The binder, a 120-residue nanobody, covered a patch made of a helix, a neighbouring strand and their flanking loops. This surface belonged to a UDP-glucose/GDP-mannose dehydrogenase dimerisation domain-containing protein from the Parcubacteria group.

Target sequence: MKERQEKHLIIGAGEVGQALFNVLKKHYYVVLRDKDGHKKEKFDVVHIAYPPSKNFVRITRRYNVLYRPRLIIVHSTVPVGTTRKLGRLAVHSPIRGTHTRGHHPGVMRGKKQPTGEQSQSYLGQSLKFFVKYFAGPKAPEAAQYFEKAGIATRVFKKPETTELLKILDTTYLGWNVVFAKEVKRMCDEKGLYFDEVYAIPNRDYNEGYRRFGMPHVIRPVLKAMPGKIGGHCVIQNCDLLDDWLTQIVKERNKKY

Starting nanobody: QVQLVESGGGLVQAGGSLRLSCAASGSISSIEWMGWYRQAPGKQREVVATSWDDGSTYYADSVKGRFTISRDNDKNTVDLQMNNLKPEDTADYYCRAQLYDYDPARANYWGQGTQVTVSS

A model of the two together, with the target as the first chain:
Amino acid sequence: MKERQEKHLIIGAGEVGQALFNVLKKHYYVVLRDKDGHKKEKFDVVHIAYPPSKNFVRITRRYNVLYRPRLIIVHSTVPVGTTRKLGRLAVHSPIRGTHTRGHHPGVMRGKKQPTGEQSQSYLGQSLKFFVKYFAGPKAPEAAQYFEKAGIATRVFKKPETTELLKILDTTYLGWNVVFAKEVKRMCDEKGLYFDEVYAIPNRDYNEGYRRFGMPHVIRPVLKAMPGKIGGHCVIQNCDLLDDWLTQIVKERNKKY
Amino acid sequence: QVQLVESGGGLVQAGGSLRLSCAASGSISSIEWMGWYRQAPGKQREVVATSWDDGSTYYADSVKGRFTISRDNDKNTVDLQMNNLKPEDTADYYCRAQLYDYDPARANYWGQGTQVTVSS
């Protein structure tokens, strides 16, 4: 008897969906669709790559009924508790990677953040450099698909773990950006140079710990870019968690 | 380093039973979960069952009701009791463990496998 090829469906044809497609198509039968519909065939694994909304759970349940998968993987950044509402077949696995060519946040000068085909290329290329997390009862099964693509994985029990860690991952970046901008403001008020107060000392700190054999004890060294916090993810993800940690980032960003 | 050693594989007739055992040794930190995977010829490796440090378990649909995973946190062992075996259960069975460690290179370990053959 011939082995049945596993069928994967990716719903959401934006940057995340295209990146997932490019990673998975090398190893599996993969169909990518947007919201405008596609074939009525059944799929074994459904990947959700569309943004959160009020109706996220309702819409995703409709796709579960339509395609009857044995596994749903939610790659979207969603509020804590969202994936559990989809039942035991659903696993949360947030995206880690860069939408821009291999640079630190805040070093993209004079260029808009890439979108469309170019953004998909960078995100897809960068996925393999980061550990992809999977959480939920079927997480060990879900992780295998990405392990086959050479992506390191880690499995957690509760989907709420990865939902929260993703929101806080970008919130932590937001706090560091706010810190750098606030240091720049203080320097301007006092007639001091940002590089001498912030950038040089933090680079020297990091080099010291690298020489001491503790490279994991390092600090981000950001540029204090003028204007609002760049990119869409930091501020958008702050909206997904009602907490003072995310509100501080949003409130300070209003002042830039 | 951590090593996972499987035992208990072999040849059994359909309807029979086998018990697989996996022992973790070496420089072991806390183990978050242990589990069994299997790979039949020409197929992808699939998860069979997992056991977490709090006693919760997961089973693949194909083995529910026939297989039972149990874990001894003090001995760092995980066993798989396989009952009512079918020819389609024929595979190499692999033990896997995820330890608590922030470095994924030091968190995930696989055994070398033990073969189970179920004859009709």

All complexes were modelled, so structures and binding outcomes alike are predictions rather than measurements. Numbering is sequential along each chain, not by an antibody scheme, and residues belong to the binder unless marked as the target's.

## Design 1: W52Y+D54Y

In CDR2, W52 lay against target V155, F156 and K157, and D54 formed a salt bridge with that lysine. W52Y+D54Y, compared with the starting design, was predicted to reduce affinity greatly. No reliable binding pose emerged to explain why, although losing the charge pair was a plausible cause. The start remained the running best.

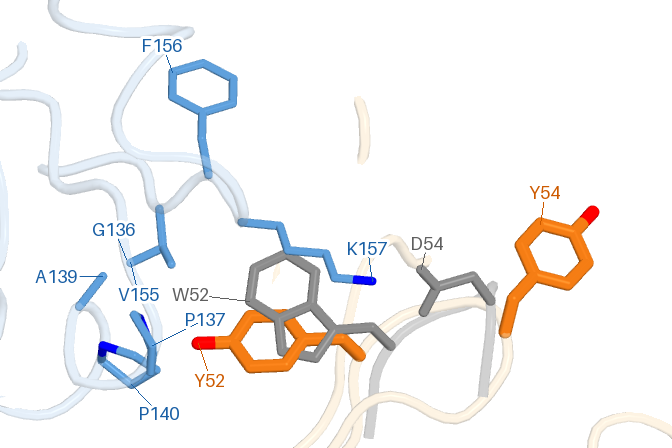
W52Y+D54Y near target V155, F156 and K157, with old side chains gray, new ones orange and target residues blue. Here and below, any dashes link polar atoms that lie close in one sampled model; the description keeps to bonds found in a majority of the models.

## Design 2: E32Q+A107Y

E32 in CDR1 only grazed target V155, as A107 in CDR3 did target R154. Against the running best, this variant won on predicted affinity and was carried forward. Q32 stayed peripheral, while Y107 lay across target T153 and R154 and hydrogen-bonded to the threonine's backbone. Filling space that alanine had left empty probably helped, though neither substitution was tested alone.

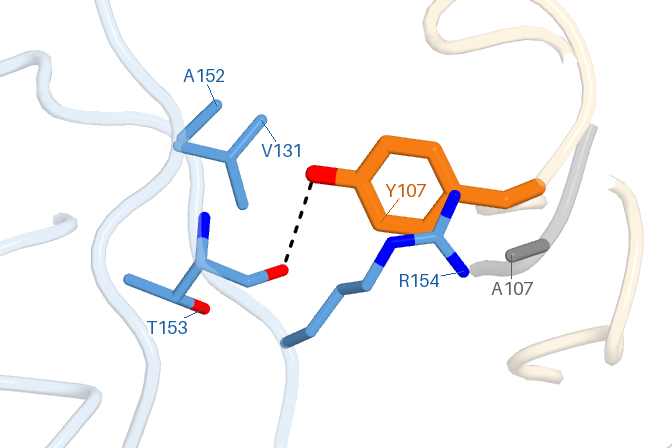
A107Y beside target V131, T153 and R154.

## Design 3: W52R+Y107F

W52 covered target V155 through K157, and Y107 bonded to the backbone of target T153. With W52R+Y107F applied, modelled binding went down sharply. R52 reached the backbone of target V155 but sat against target K157, bringing like charges together. F107 kept its packing but, lacking a hydroxyl, lost the hydrogen bond. Either change could have been costly.

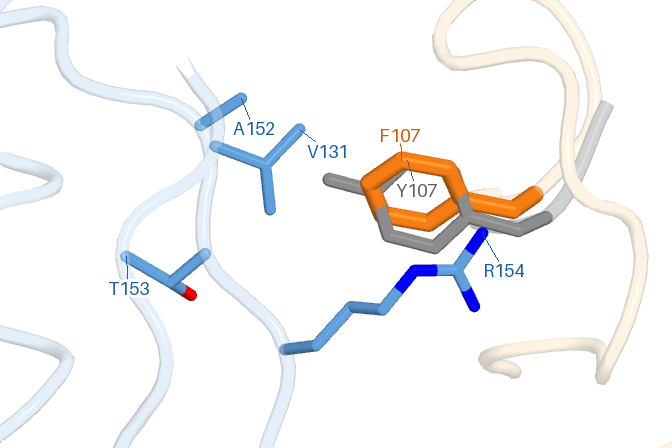
Y107F with target V131, T153 and R154.

## Design 4: W52F+Y107A

This design shrank both W52, over target V155 through K157, and Y107, over target T153 and R154. Compared with the running best, it was predicted to reduce affinity. F52 retained only target V155, and A107 scarcely reached target R154, suggesting that both ends of the strand were less well covered.

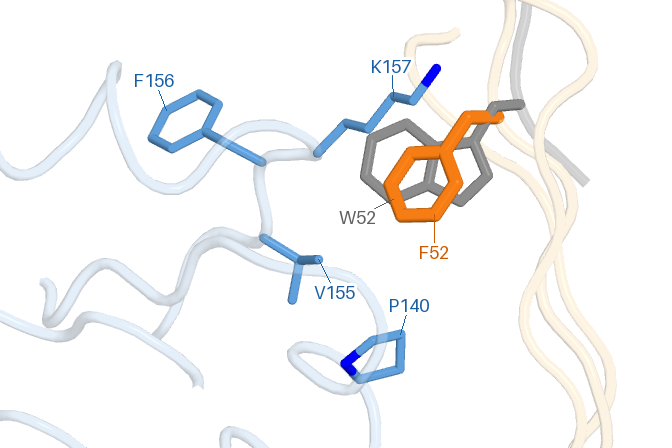
W52F near target V155, F156 and K157.

## Design 5: D54Q+L99Q

D54 paired with target K157, while the backbone of L99 in CDR3 hydrogen-bonded to target R154. The variant lost heavily to the running best on predicted affinity. Q54 made no lasting contact, and Q99 merely brushed the arginine. A neutral amide cannot replace a salt bridge, which may explain part of the loss.

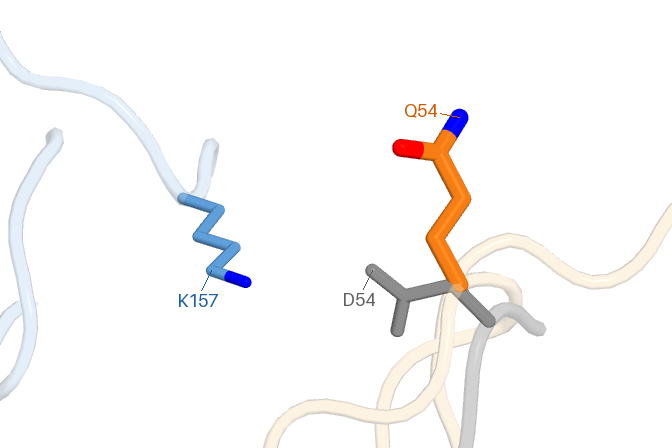
D54Q beside target K157.

## Design 6: S56T+R96H

S56 in CDR2 hydrogen-bonded to target K157, and R96 in CDR3 formed a salt bridge with target E147 on the helix. With both replaced, computed binding went down. T56 kept the hydrogen bond and added packing, whereas H96 had no stable partner. The shorter, mostly neutral histidine was therefore the likelier cause.

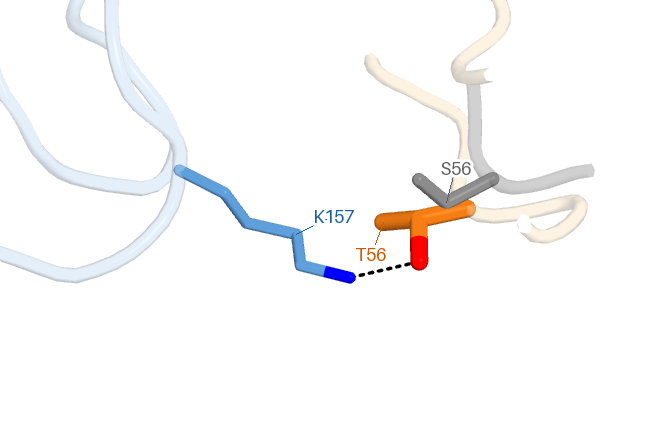
S56T next to target K157.

## Design 7: R96N+Q98E

Near the bridge between R96 and target E147, Q98 rested on target R154 and bonded to the backbone of target V155. R96N+Q98E was predicted to reduce affinity far below that of the running best. The variant could not be placed with confidence. Removing a positive charge and adding a negative one near the target's glutamate may have been unfavorable.

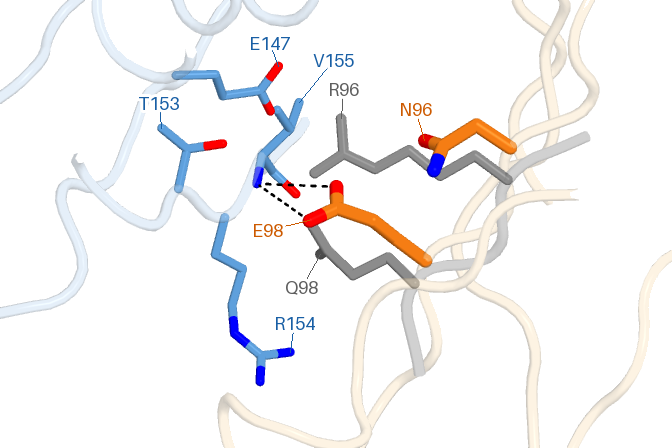
R96N+Q98E with target E147, R154 and V155.

## Design 8: D54L+Y58M

D54 held target K157, while Y58 in CDR2 lay on target K138 and P140 and hydrogen-bonded to target E141. Against the running best, the variant lost by a wide margin on predicted affinity. Its pose was too uncertain to interpret, but the result fitted the earlier losses that accompanied removal of the charge at 54.

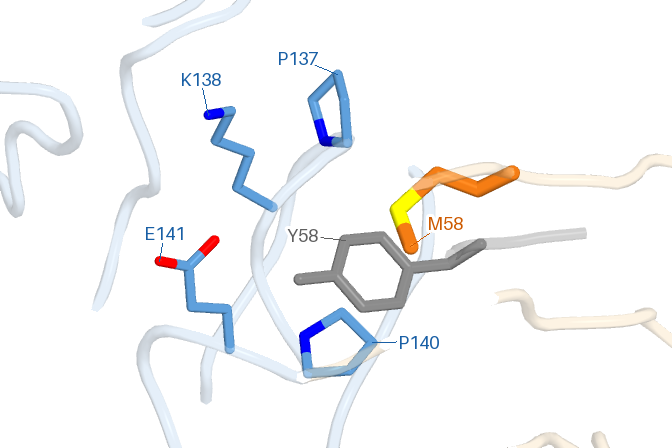
Y58M near target K138, P140 and E141.

## Design 9: W52F+Q98R

W52 and Q98 both met target V155, the first by packing and the second through a hydrogen bond to its backbone. With W52F+Q98R applied, expected binding fell steeply. No dependable pose was found. The smaller ring may have covered less surface, and an arginine beside target R154 may have added repulsion.

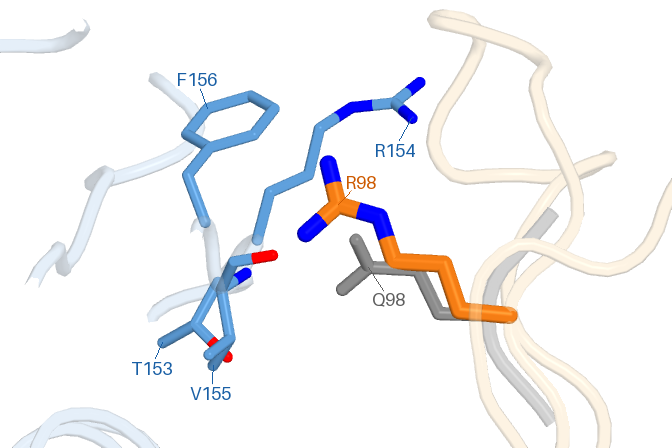
Q98R laid onto the earlier design's pose, with target T153 through F156.

## Design 10: Y58I+D101E

Y58 contacted target K138, P140 and E141, and D101 in CDR3 bonded through its backbone to target R154. Compared with the running best, the pair was predicted to preserve affinity, and it was not kept. I58 settled on target P137, and E101 retained the bond, which needed no particular side chain. New contacts elsewhere, including W52 on target P140, may have offset those lost with the tyrosine.

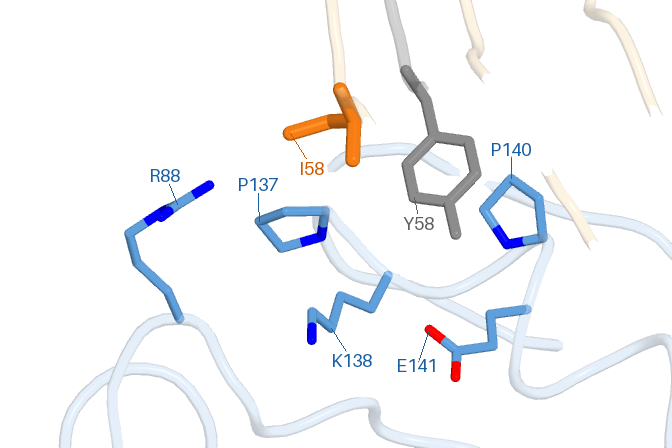
Y58I with target P137, K138, P140 and E141.

## Design 11: D103G+Y107A

In CDR3, D103 lightly touched target R154, while Y107 engaged both that residue and target T153. This variant lost to the running best on predicted affinity. G103 gained a backbone hydrogen bond to the arginine, and P104 met target V131 and A152. These gains apparently could not replace the tyrosine's packing and hydrogen bond, echoing design 4.

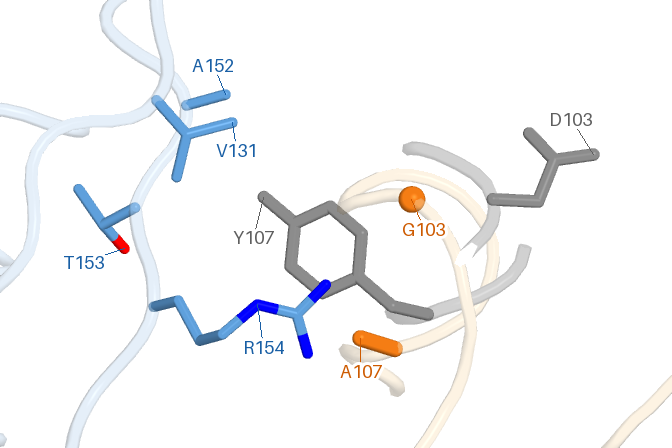
D103G+Y107A near target V131, A152, T153 and R154.

## Design 12: T50I+Y58L

T50 and Y58 in CDR2 both rested on target P140, with Y58 also reaching target K138 and E141. With T50I+Y58L applied, modelled binding stayed about flat, leaving the running best unchanged. Both new side chains still met the proline, and L58 added target P137. Nonpolar packing seemed sufficient here, even without an aromatic ring.

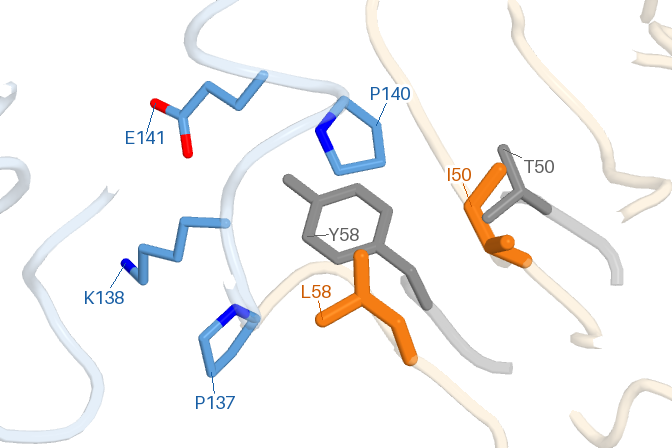
T50I+Y58L beside target P137, K138, P140 and E141.

## Design 13: W52Y+N108H

W52 spanned target V155 through K157, whereas N108 in CDR3 had no persistent contact. Compared with the running best, W52Y+N108H was predicted to enhance affinity, and both substitutions were kept. Y52 held target V155 and K157, H108 skimmed target T153, and W33 in CDR1 gained a hydrogen bond to the backbone of target V155. Other contacts disappeared, so the gain had no clear structural explanation. It did suggest that D54Y had been the main liability in design 1.

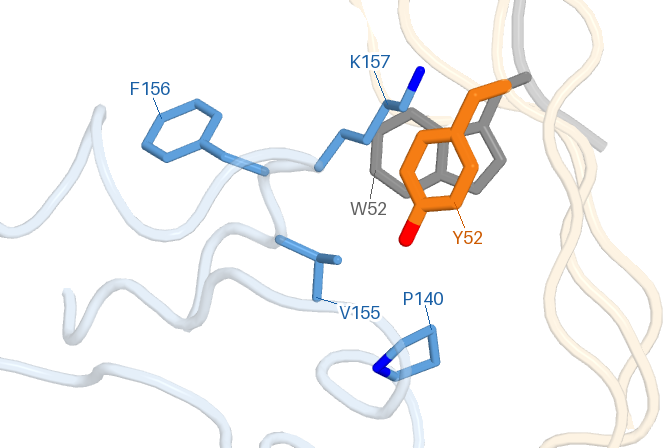
W52Y with target P140, V155, F156 and K157.

## Design 14: S56G+Y100A

S56 touched and hydrogen-bonded to target K157, while Y100 in CDR3 had no regular partner. The variant won on predicted affinity and became the running best. G56 hardly reached the lysine, A100 remained unengaged, and T50 regained target P140. These contacts explained little, although glycine may have let CDR2 settle more comfortably.

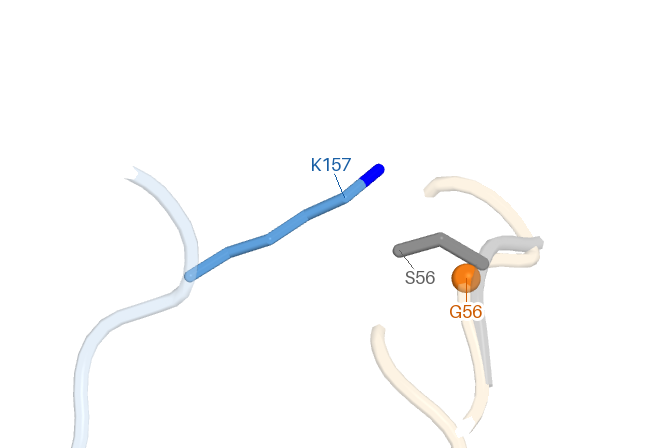
S56G beside target K157.

## Design 15: T50N+Y52N

T50 sat on target P140, and Y52 on target V155 and K157. With asparagine at both positions, computed binding went down sharply. N50 still met the proline, but N52 lost the valine and Y107 lost its hydrogen bond. A new salt bridge from D53 to target K157 apparently could not compensate, and the valine probably needed a larger, less polar partner.

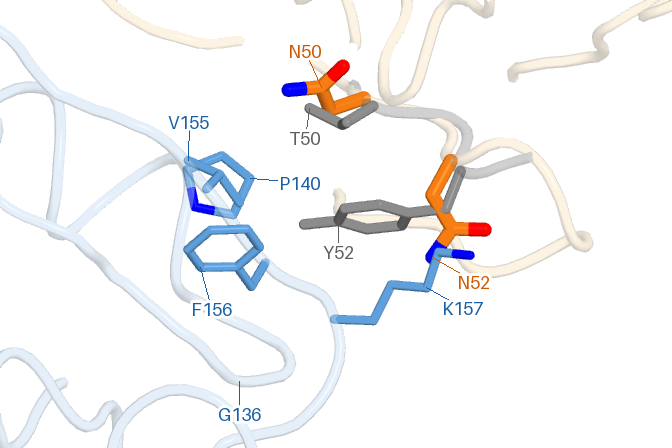
T50N+Y52N near target P140, V155 and K157.

## What the predictions favored

The overall best was design 14, which carried E32Q+W52Y+S56G+Y100A+A107Y+N108H. It was predicted to bind far better than the start, with a confidently modelled interface.

Final nanobody: QVQLVESGGGLVQAGGSLRLSCAASGSISSIQWMGWYRQAPGKQREVVATSYDDGGTYYADSVKGRFTISRDNDKNTVDLQMNNLKPEDTADYYCRAQLADYDPARYHYWGQGTQVTVSS

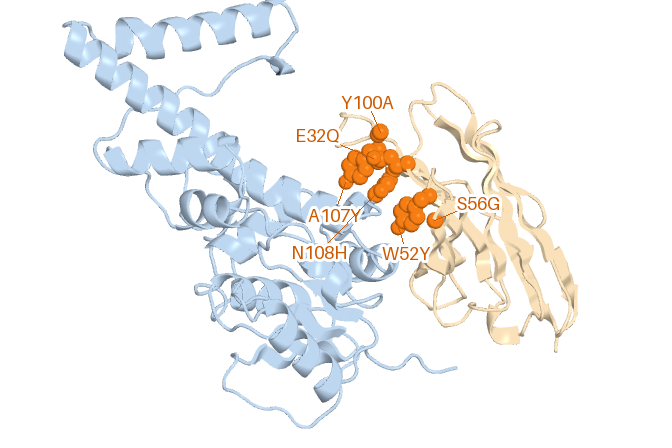
The final complex, with the target pale blue, the binder pale orange and side chains that differ from the start as orange spheres.

Because substitutions came in pairs, the preferences of single positions remain inferences. The predictions favored tyrosines at both ends of the target strand: Y107 over target T153 and R154, and Y52 over target V155 and K157, where tryptophan also served. Between them, W33 and Q98 hydrogen-bonded to the backbone of target V155, and the backbone of L99 to target R154. Every improved design also kept two charge pairs, acidic D54 with target K157 and basic R96 with target E147.

Positions 50 and 58, around target P140, were more forgiving and accepted branched nonpolar side chains, while position 56 could do without its hydrogen bond. The predictions argued against neutralizing 54 or 96, placing a charge at 98, putting phenylalanine, arginine or asparagine at 52, and trimming the tyrosine at 107.